The target is an alpha/beta hydrolase fold domain-containing protein from Streptomyces.

Target sequence: MSLDSRLDPEIAAALAAGPPRPTLLDRLSRASLAELRAARAESDATRPVEGVRVRDHRLPGPEALRVRIYRPEADAPVPAPCLVWFHGGGMVLGTPEADDARVSAYAREVGCVVVSVAYRLAPEHPHPVPVEDCYRALRWTAGRARALGIDPQRLAVGGISAGGGLAAATA

Starting minibinder sequence: LREELEKLGIIVISIEPLPGGYQEIIFKPRPKKNGRKNLEEAINLLAKVADPDIREELLRYKQETLDEYDRNPDAEYLVVQR

The two are predicted to dock like this:
């Protein structure tokens, strides 16, 4: 697991400060967060990679949880190995789409299905909601693996930055 | 299979072929008062024609799927089978 050492300066300051300083979430306004999310979306511009079919699926339940499913189009095994993916962004930013190119390459090159989780973000949904969403998606994938065309014996979790922490917490 | 699901009151959103003779089926019940019952019958039909391990899985999660329908009747369902 690699860490992006270029953390947002406000996030880095909050992590270093300790009590009694306000947390990063206390210092972000909703307007500033919207600006950060918009700027991230611009830098994360995505285009589907050829050879992979991408589909958004909403898990049923009282709070719909979106997963983005990447399935290689050619010559991948069925049932396939599966990677349940948790995007980065400090749990306040990001979407599965930010990693479209990366996880599509994993799906194509490994011959695996990727299930990328659109876990709910802070501050609107504070801990433990993001990790519980990740666990819910993992449980859904593992429980229905065969009917998803997934080999239940070859299921892994992964992520980058904050998503790597979520992968460790849900494993 | 599409025709059989549609006779049960199911909207078949897509059926996509996969390697090994498998197919990915995405569907939902028509938005009518019988939608829950139609979904149950669709699960039973899919289980009947599925390989045994997929059948067992579909039937094991059938009640959970129906409970999820009660919470979101507009949900779509995804099944991969041969």
């Amino acid at each position: 697991m690699s860490l992006d050492s270029r953390l947002d300066p406000e996030i880095a300051a909050a992590l270093a400060a300790g009590p009694p300083r306000p947390t990063l979430l206390d210092r972000l306004s909703r307007a500033s967060l919207a600006e950060l999310r918009a700027a991230r979306a611009e830098s994360d511009a995505t285009r589907p990679v050829e050879g992979v079919r991408v589909r958004d699926h909403r898990l049923p339940g009282p709070e719909a949880l979106r997963v983005r499913i990447y399935r290689p189009e050619a010559d991948a095994p069925v049932p396939a190995p599966c990677l349940v993916w948790f995007h980065g962004g400090g749990m306040v930013l990001g979407t599965p789409e930010a990693d479209d190119a990366r996880v599509s390459a994993y799906a194509r090159e490994v011959g695996c299905v990727v299930v990328s989780v659109a876990y709910r973000l802070a501050p609107e949904h504070p801990h433990p909601v993001p990790v519980e969403d990740c666990y819910r998606a993992l449980r859904w994938t593992a429980g229905r693996a065969r009917a998803l065309g997934i080999d239940p014996q070859r299921l892994a979790v992964g992520g980058i930055s904050a998503g790597g922490g979520l992968a460790a917490a849900t494993a | 299979l599409r025709e059989e699901l549609e006779k049960l009151g199911i909207i078949v959103i897509s059926i996509e072929p996969l390697p090994g003779g498998y197919q990915e089926i995405i569907f939902k019940p028509r938005p009518k008062k019988n939608g829950r019952k139609n979904l149950e019958e669709a699960i039973n039909l899919l289980a009947k024609v599925a390989d045994p391990d997929i059948r067992e899985e579909l039937l094991r999660y059938k009640q959970e799927t129906l409970d999820e329908y009660d919470r979101n009747p507009d949900a779509e369902y995804l099944v991969v089978q041969r």

None of these binders has been made or tested, so every structure and binding effect described here is a computed prediction.

## Mutant 1: Y61N

Tyr61, in the binder's third helix, packs against Gly143 and Arg144 in a helix of the target. Replacing it with asparagine is predicted to impair binding. The mutant has no reliable bound structure, so its contacts cannot be read. One possibility is that the smaller side chain gives up the ring's packing and, in these surroundings, gains too little in return.

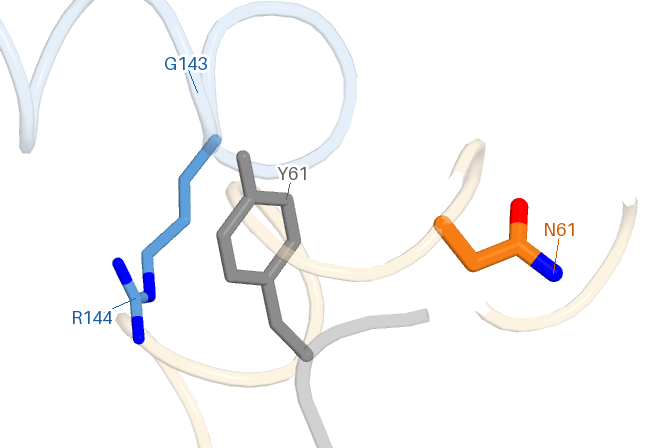
Y61N is overlaid on the parent's pose beside target Gly143 and Arg144, with the old side chain gray, the new one orange and target residues blue. Throughout, dashed lines are the polar contacts of just the one model drawn; some don't hold up in repeat predictions, and the text doesn't count them.

## Mutant 2: E57L/Y61R

Binder Glu57, one helical turn from Tyr61, packs against target Arg144 and Arg146 and hydrogen-bonds to the backbone of Arg146 and Ala147. It becomes leucine, while Tyr61 trades its ring for arginine. The modelled interaction gets much weaker, and no trustworthy pose emerges. Leucine's side chain cannot form hydrogen bonds, and the new arginine brings positive charge toward target Arg144. Either could be responsible.

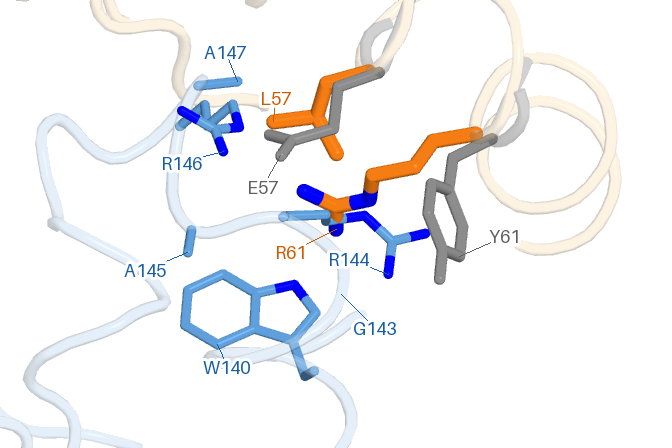
E57L/Y61R is superimposed on the parent's pose, near target Trp140 and the stretch from Gly143 to Ala147.

## Mutant 3: E57F

Here Glu57 alone changes, offering the target's arginines and helix backbone an aromatic ring instead of a carboxylate. The predicted effect is strongly negative. Although the binder's placement is uncertain, this single substitution shows that the position matters. Phenylalanine can stack against arginine, but it cannot reproduce glutamate's backbone hydrogen bonds, and it may be too bulky here.

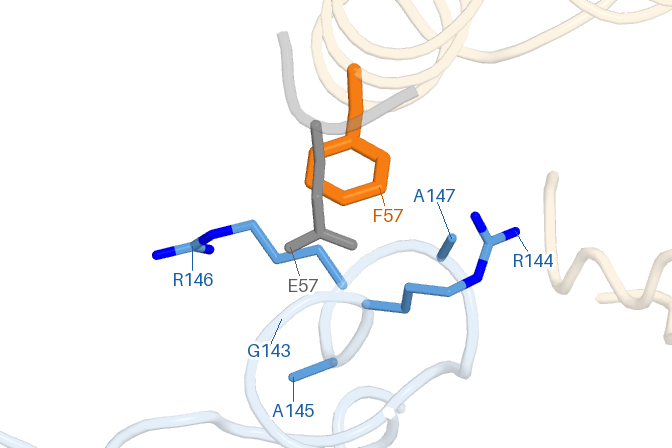
E57F is shown with target residues Gly143 through Ala147.

## Mutant 4: E57N/R60P/L78I

Glu57 now becomes asparagine. The other substitutions replace binder Arg60, which lies in the same helix without a lasting target contact, and Leu78, a third-strand residue that grazes target His57, Ile69, Ala147 and Leu148. The combination is expected to reduce affinity and yields no dependable complex. Asparagine can hydrogen-bond, but it is shorter than glutamate and uncharged. Proline also tends to disrupt helices, so the loss cannot be assigned to position 57 alone.

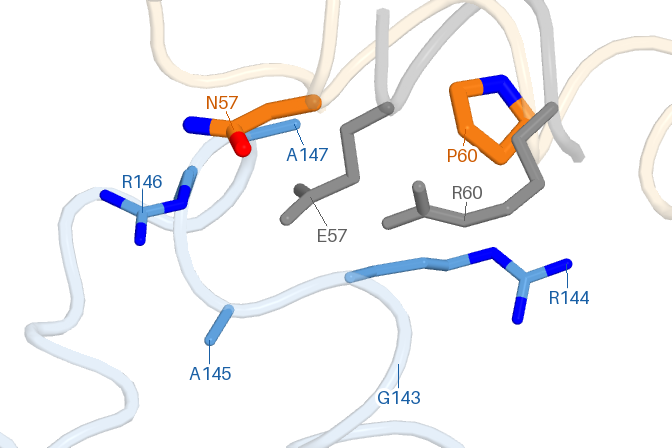
E57N and R60P are laid onto the parent's pose alongside target Gly143 through Ala147.

## Mutant 5: E57L/E64K/R71K

All these substitutions fall in the binder's third helix. Glu57 bonds to the target backbone, Glu64 forms a salt bridge with target Arg144, and the binder's Arg71 brushes target Gly61 and Pro62. This mutant is predicted to impair binding severely, leaving the docking unresolved. R71K keeps its charge, whereas E64K reverses one beside an arginine. Repulsion there, added to the loss of Glu57, is a plausible explanation.

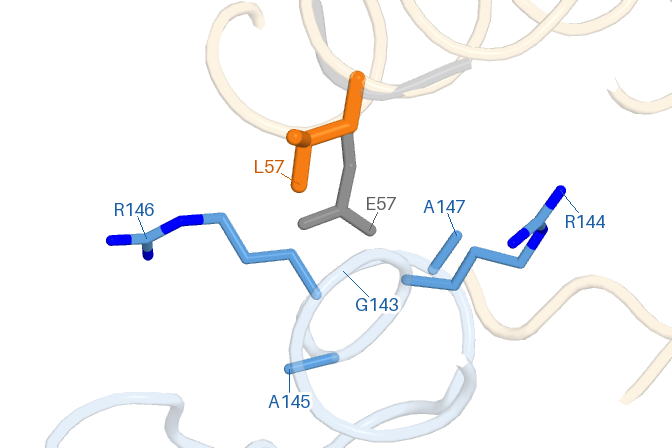
E57L is placed on the parent's pose next to target Gly143 through Ala147.

## Mutant 6: E24I/V79L

Glu24, on the binder's second strand, forms salt bridges with Arg53 and Arg71 on the target's strands. Binder Val79, on the third strand, only skims target Ala147. Changing them to isoleucine and leucine is expected to hurt considerably. No convincing pose is available, but E24I is the likelier cause: isoleucine suits a strand, yet offers nothing to balance the arginines' charge.

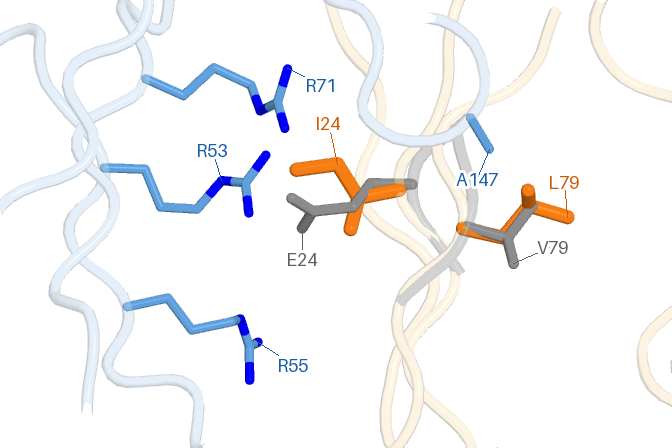
E24I/V79L is overlaid on the parent's pose with target Arg53, Arg55, Arg71 and Ala147.

## Mutant 7: R60Y/E68L/E76T

Binder Glu68, late in the third helix, rests against Pro60 in a target loop. Binder Arg60 has no persistent partner, and the loop residue Glu76 lightly touches target His57. With all three replaced, the modelled interaction becomes far weaker and the bound arrangement is unclear. The old contacts do little to explain so large a drop, though removing acidic residues may be unfavorable against this arginine-rich surface.

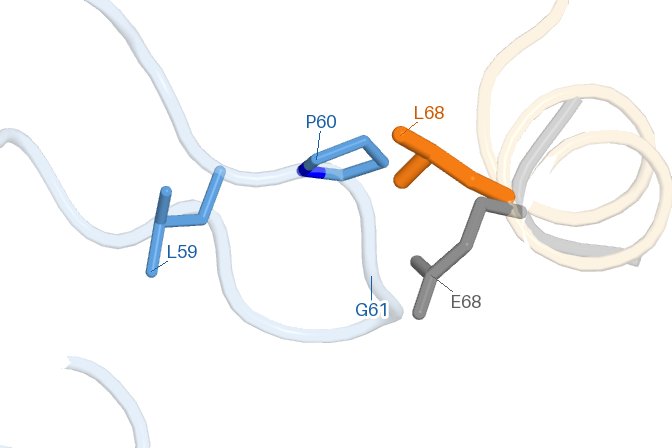
E68L is superimposed on the parent's pose beside target Leu59, Pro60 and Gly61.

## Mutant 8: P19A/E57R

Pro19, on the binder's first strand, makes glancing contact with target Ala76 and Val78. It changes to alanine, while Glu57, lying against target Arg144 and Arg146, changes to arginine. A large reduction in affinity is expected. The model gives no secure placement, but a positive side chain would probably be repelled by those arginines and could not accept hydrogen bonds as glutamate does.

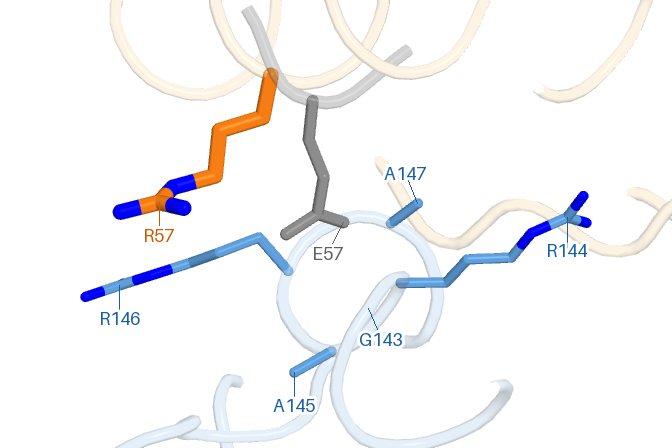
E57R is shown beside the target segment from Gly143 to Ala147.

## Mutant 9: L18I/E57R/E68D

This mutant combines E57R with two conservative substitutions. Binder Leu18 packs against target Arg71 and Val78 from the first strand, and binder Glu68 lies against target Pro60. The predicted effect is again sharply negative, with no credible pose. The charge reversal shared with mutant 8 is the simplest explanation, and it leaves the individual effects of L18I and E68D unknown.

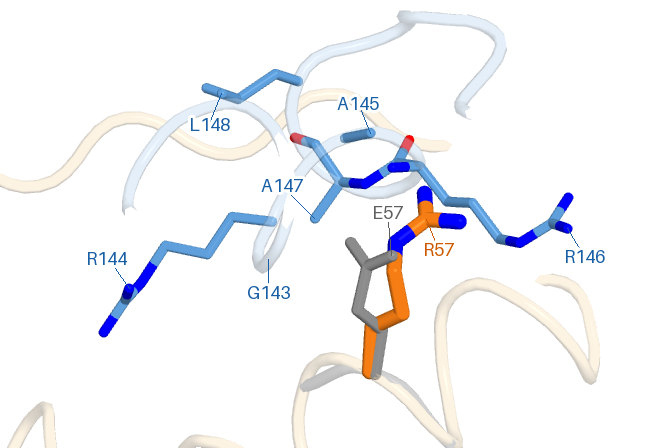
E57R is laid onto the parent's pose near target Gly143 through Leu148.

## Mutant 10: E24I/I54V

E24I again replaces the binder's partner for target Arg53 and Arg71. This time it accompanies a shortening of binder Ile54, which packs from the third helix against target Arg146 and Ala147. The pair is predicted to impair binding, and the complex remains ill-defined. Lost salt bridges would fit both E24I mutants, although valine may also fill the space at position 54 less well.

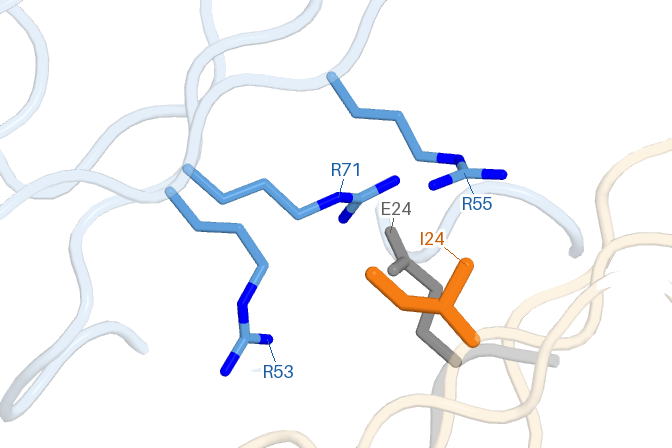
E24I is shown with target Arg53, Arg55 and Arg71.

## Mutant 11: P31E

Pro31 sits in a binder loop and has no steady contact with the target. Substituting glutamate is predicted to improve binding, and this mutant becomes the parent sequence.

Glu31 has no regular partner either, and the differences appear elsewhere. Binder Glu16 exchanges packing on target Arg53 for a salt bridge with Arg55. Binder Asn72 hydrogen-bonds to the backbone of target Gly61, binder Ala75 packs on target Pro60, and binder Leu18 loses its packing on target Val78. The effect seems indirect, perhaps arising from altered loop flexibility or from extra negative charge near a basic surface.

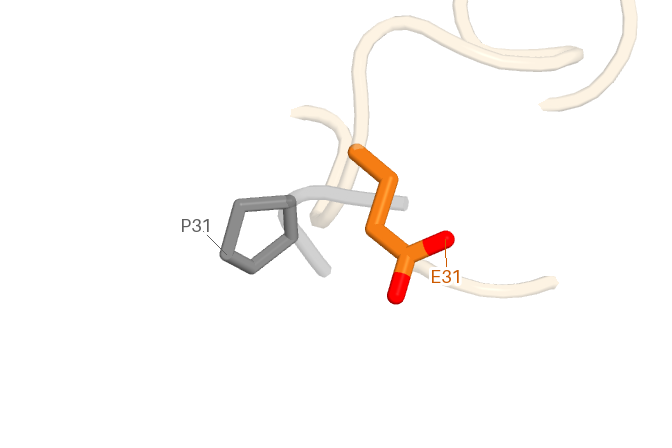
P31E is shown with no target residue close enough to be drawn.

## Mutant 12: E24L/T65A/L78I

In the new parent sequence, Glu24 forms salt bridges with target Arg53, Arg55 and Arg71 and also packs on Arg55. Binder Thr65 grazes target Arg144, and binder Leu78 packs against target His57. Replacing them is expected to hurt greatly, and no reliable pose results. Leucine, like isoleucine, cannot pair with the arginine cluster, which makes E24L the leading suspect, though the other substitutions may contribute.

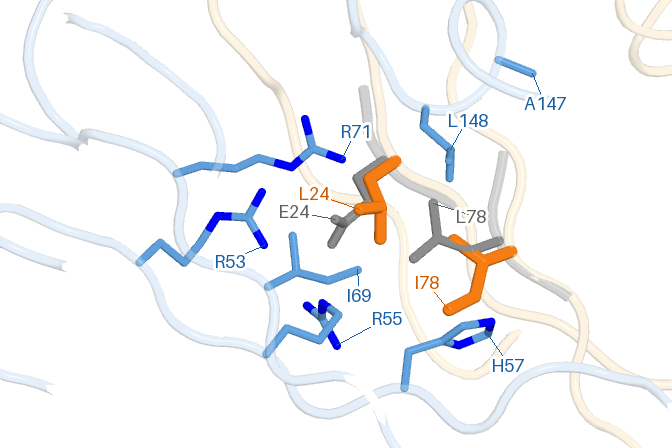
E24L and L78I are overlaid on the parent's pose, with target residues including Arg53, Arg55, His57 and Arg71.

## Mutant 13: Y61N/T65D/Q81N

Binder Tyr61 now packs on target Gly143, while Thr65, a turn farther along, only brushes target Arg144. Gln81, on the binder's third strand, has no consistent contact. Together, the substitutions are expected to enhance affinity substantially, and all are carried into the parent sequence.

Asn61 hydrogen-bonds to the backbone of target Gly143 and packs on Arg144, with which Asp65 forms a salt bridge. Asn81 remains unengaged. Elsewhere, binder Arg60 bonds to the Gly143 backbone, Glu64 packs on target Pro60, and Glu16 returns to packing on target Arg53. Lost are the salt bridges from binder Glu16 to Arg55 and from Glu68 to Arg144, along with Asn72's bond to target Gly61.

Y61N alone was predicted to hurt in mutant 1, so context evidently matters. Asp65 may hold target Arg144 where a small polar neighbor fits well, but P31E and Q81N are also present, and no substitution can take sole credit.

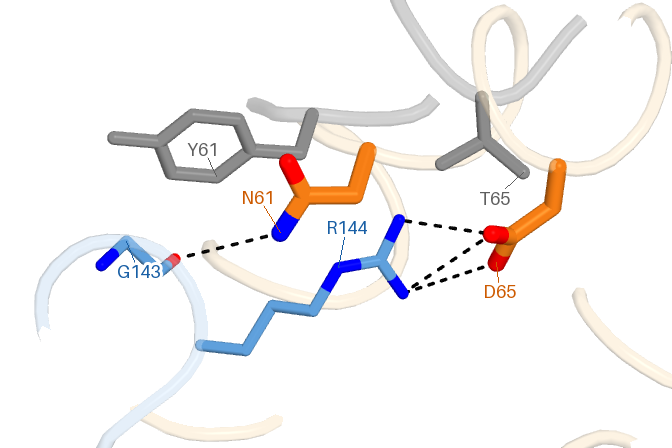
Y61N and T65D are shown with target Gly143 and Arg144.

## Mutant 14: D51E/Y77F

Asp51 lies in the loop before the binder's third helix, and Tyr77 is on its third strand. Neither touches the target consistently. When the first is lengthened and the second loses its hydroxyl, the modelled interaction gets stronger, and both substitutions join the parent sequence.

Glu51 forms a salt bridge with target Arg146, while Phe77 just reaches target His57. Glutamate's extra methylene probably brings the same charge within range of the arginine, although a contribution from Y77F cannot be excluded.

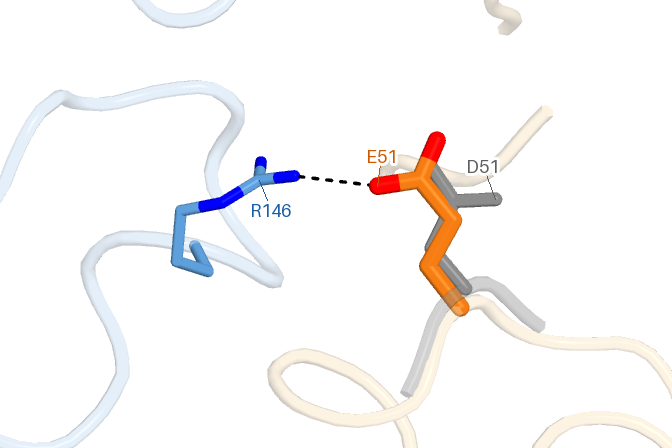
D51E is shown beside target Arg146.

## Mutant 15: E24T/E76Q

Binder Glu24 still pairs with target Arg53, Arg55 and Arg71, and Glu76 still skims target His57. Both become polar but neutral. The predicted effect is strongly negative, so the parent sequence is kept.

Thr24 makes no salt bridges and instead hydrogen-bonds to the backbone of target Ala147, while Gln76 retains its light contact. Binder Pro19 gains packing on target Val78, and binder Leu78 on His57 and Ala147. However, binder Tyr22 leaves Val78, Glu51 loses its salt bridge to Arg146, and Asp53 stops packing there. This rearrangement suggests that the binder shifts without its acidic anchor, and that polarity alone is insufficient at position 24.

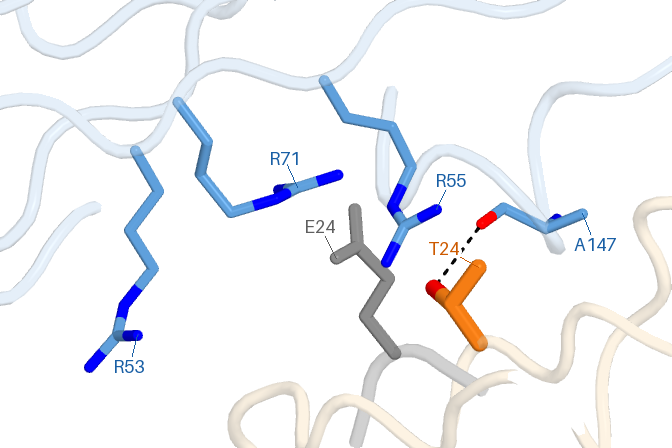
E24T is shown with target Arg53, Arg55, Arg71 and Ala147.

## What this target wants from a binder

The best design is mutant 14, which carries P31E/D51E/Y61N/T65D/Y77F/Q81N. It has a confidently modelled interface and is predicted to bind much more strongly than the starting design.

Final sequence: LREELEKLGIIVISIEPLPGGYQEIIFKPREKKNGRKNLEEAINLLAKVAEPDIREELLRNKQEDLDEYDRNPDAEFLVVNR

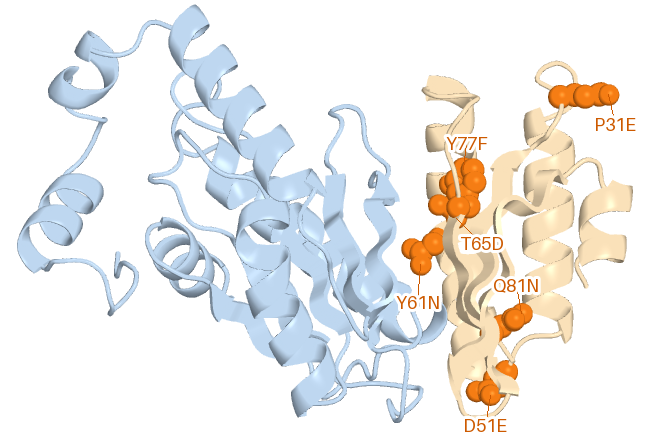
The final complex shows the target in pale blue and the binder in pale orange, with side chains that differ from the start as orange spheres.

The predictions favor acidic side chains facing two arginine-rich patches. On the target's strands, Arg53, Arg55 and Arg71 pair with binder Glu24, supported by Glu16 at Arg55. On the target's helix, Arg146 pairs with binder Glu51 and Asp53, and Arg144 with binder Glu64 and Asp65. Between them, binder Glu57 packs on both arginines and bonds to the target backbone.

Other backbone contacts complete the modelled interface. Binder Arg60 and Asn61 bond to target Gly143, although asparagine is favored only alongside the accompanying substitutions. Binder Glu68 and Arg71 bond to target Gly61, and binder Val80 pairs backbone to backbone with target Ala147. Nonpolar packing comes from the binder's Leu18, Tyr22, Ile26, Ile54 and Val80, though none was varied alone.

Above all, the predictions favor keeping glutamate at binder positions 24 and 57, since every mutant replacing either is expected to bind more weakly. They argue against hydrophobic or short neutral side chains at those positions, and against adding positive charge opposite target Arg144 and Arg146.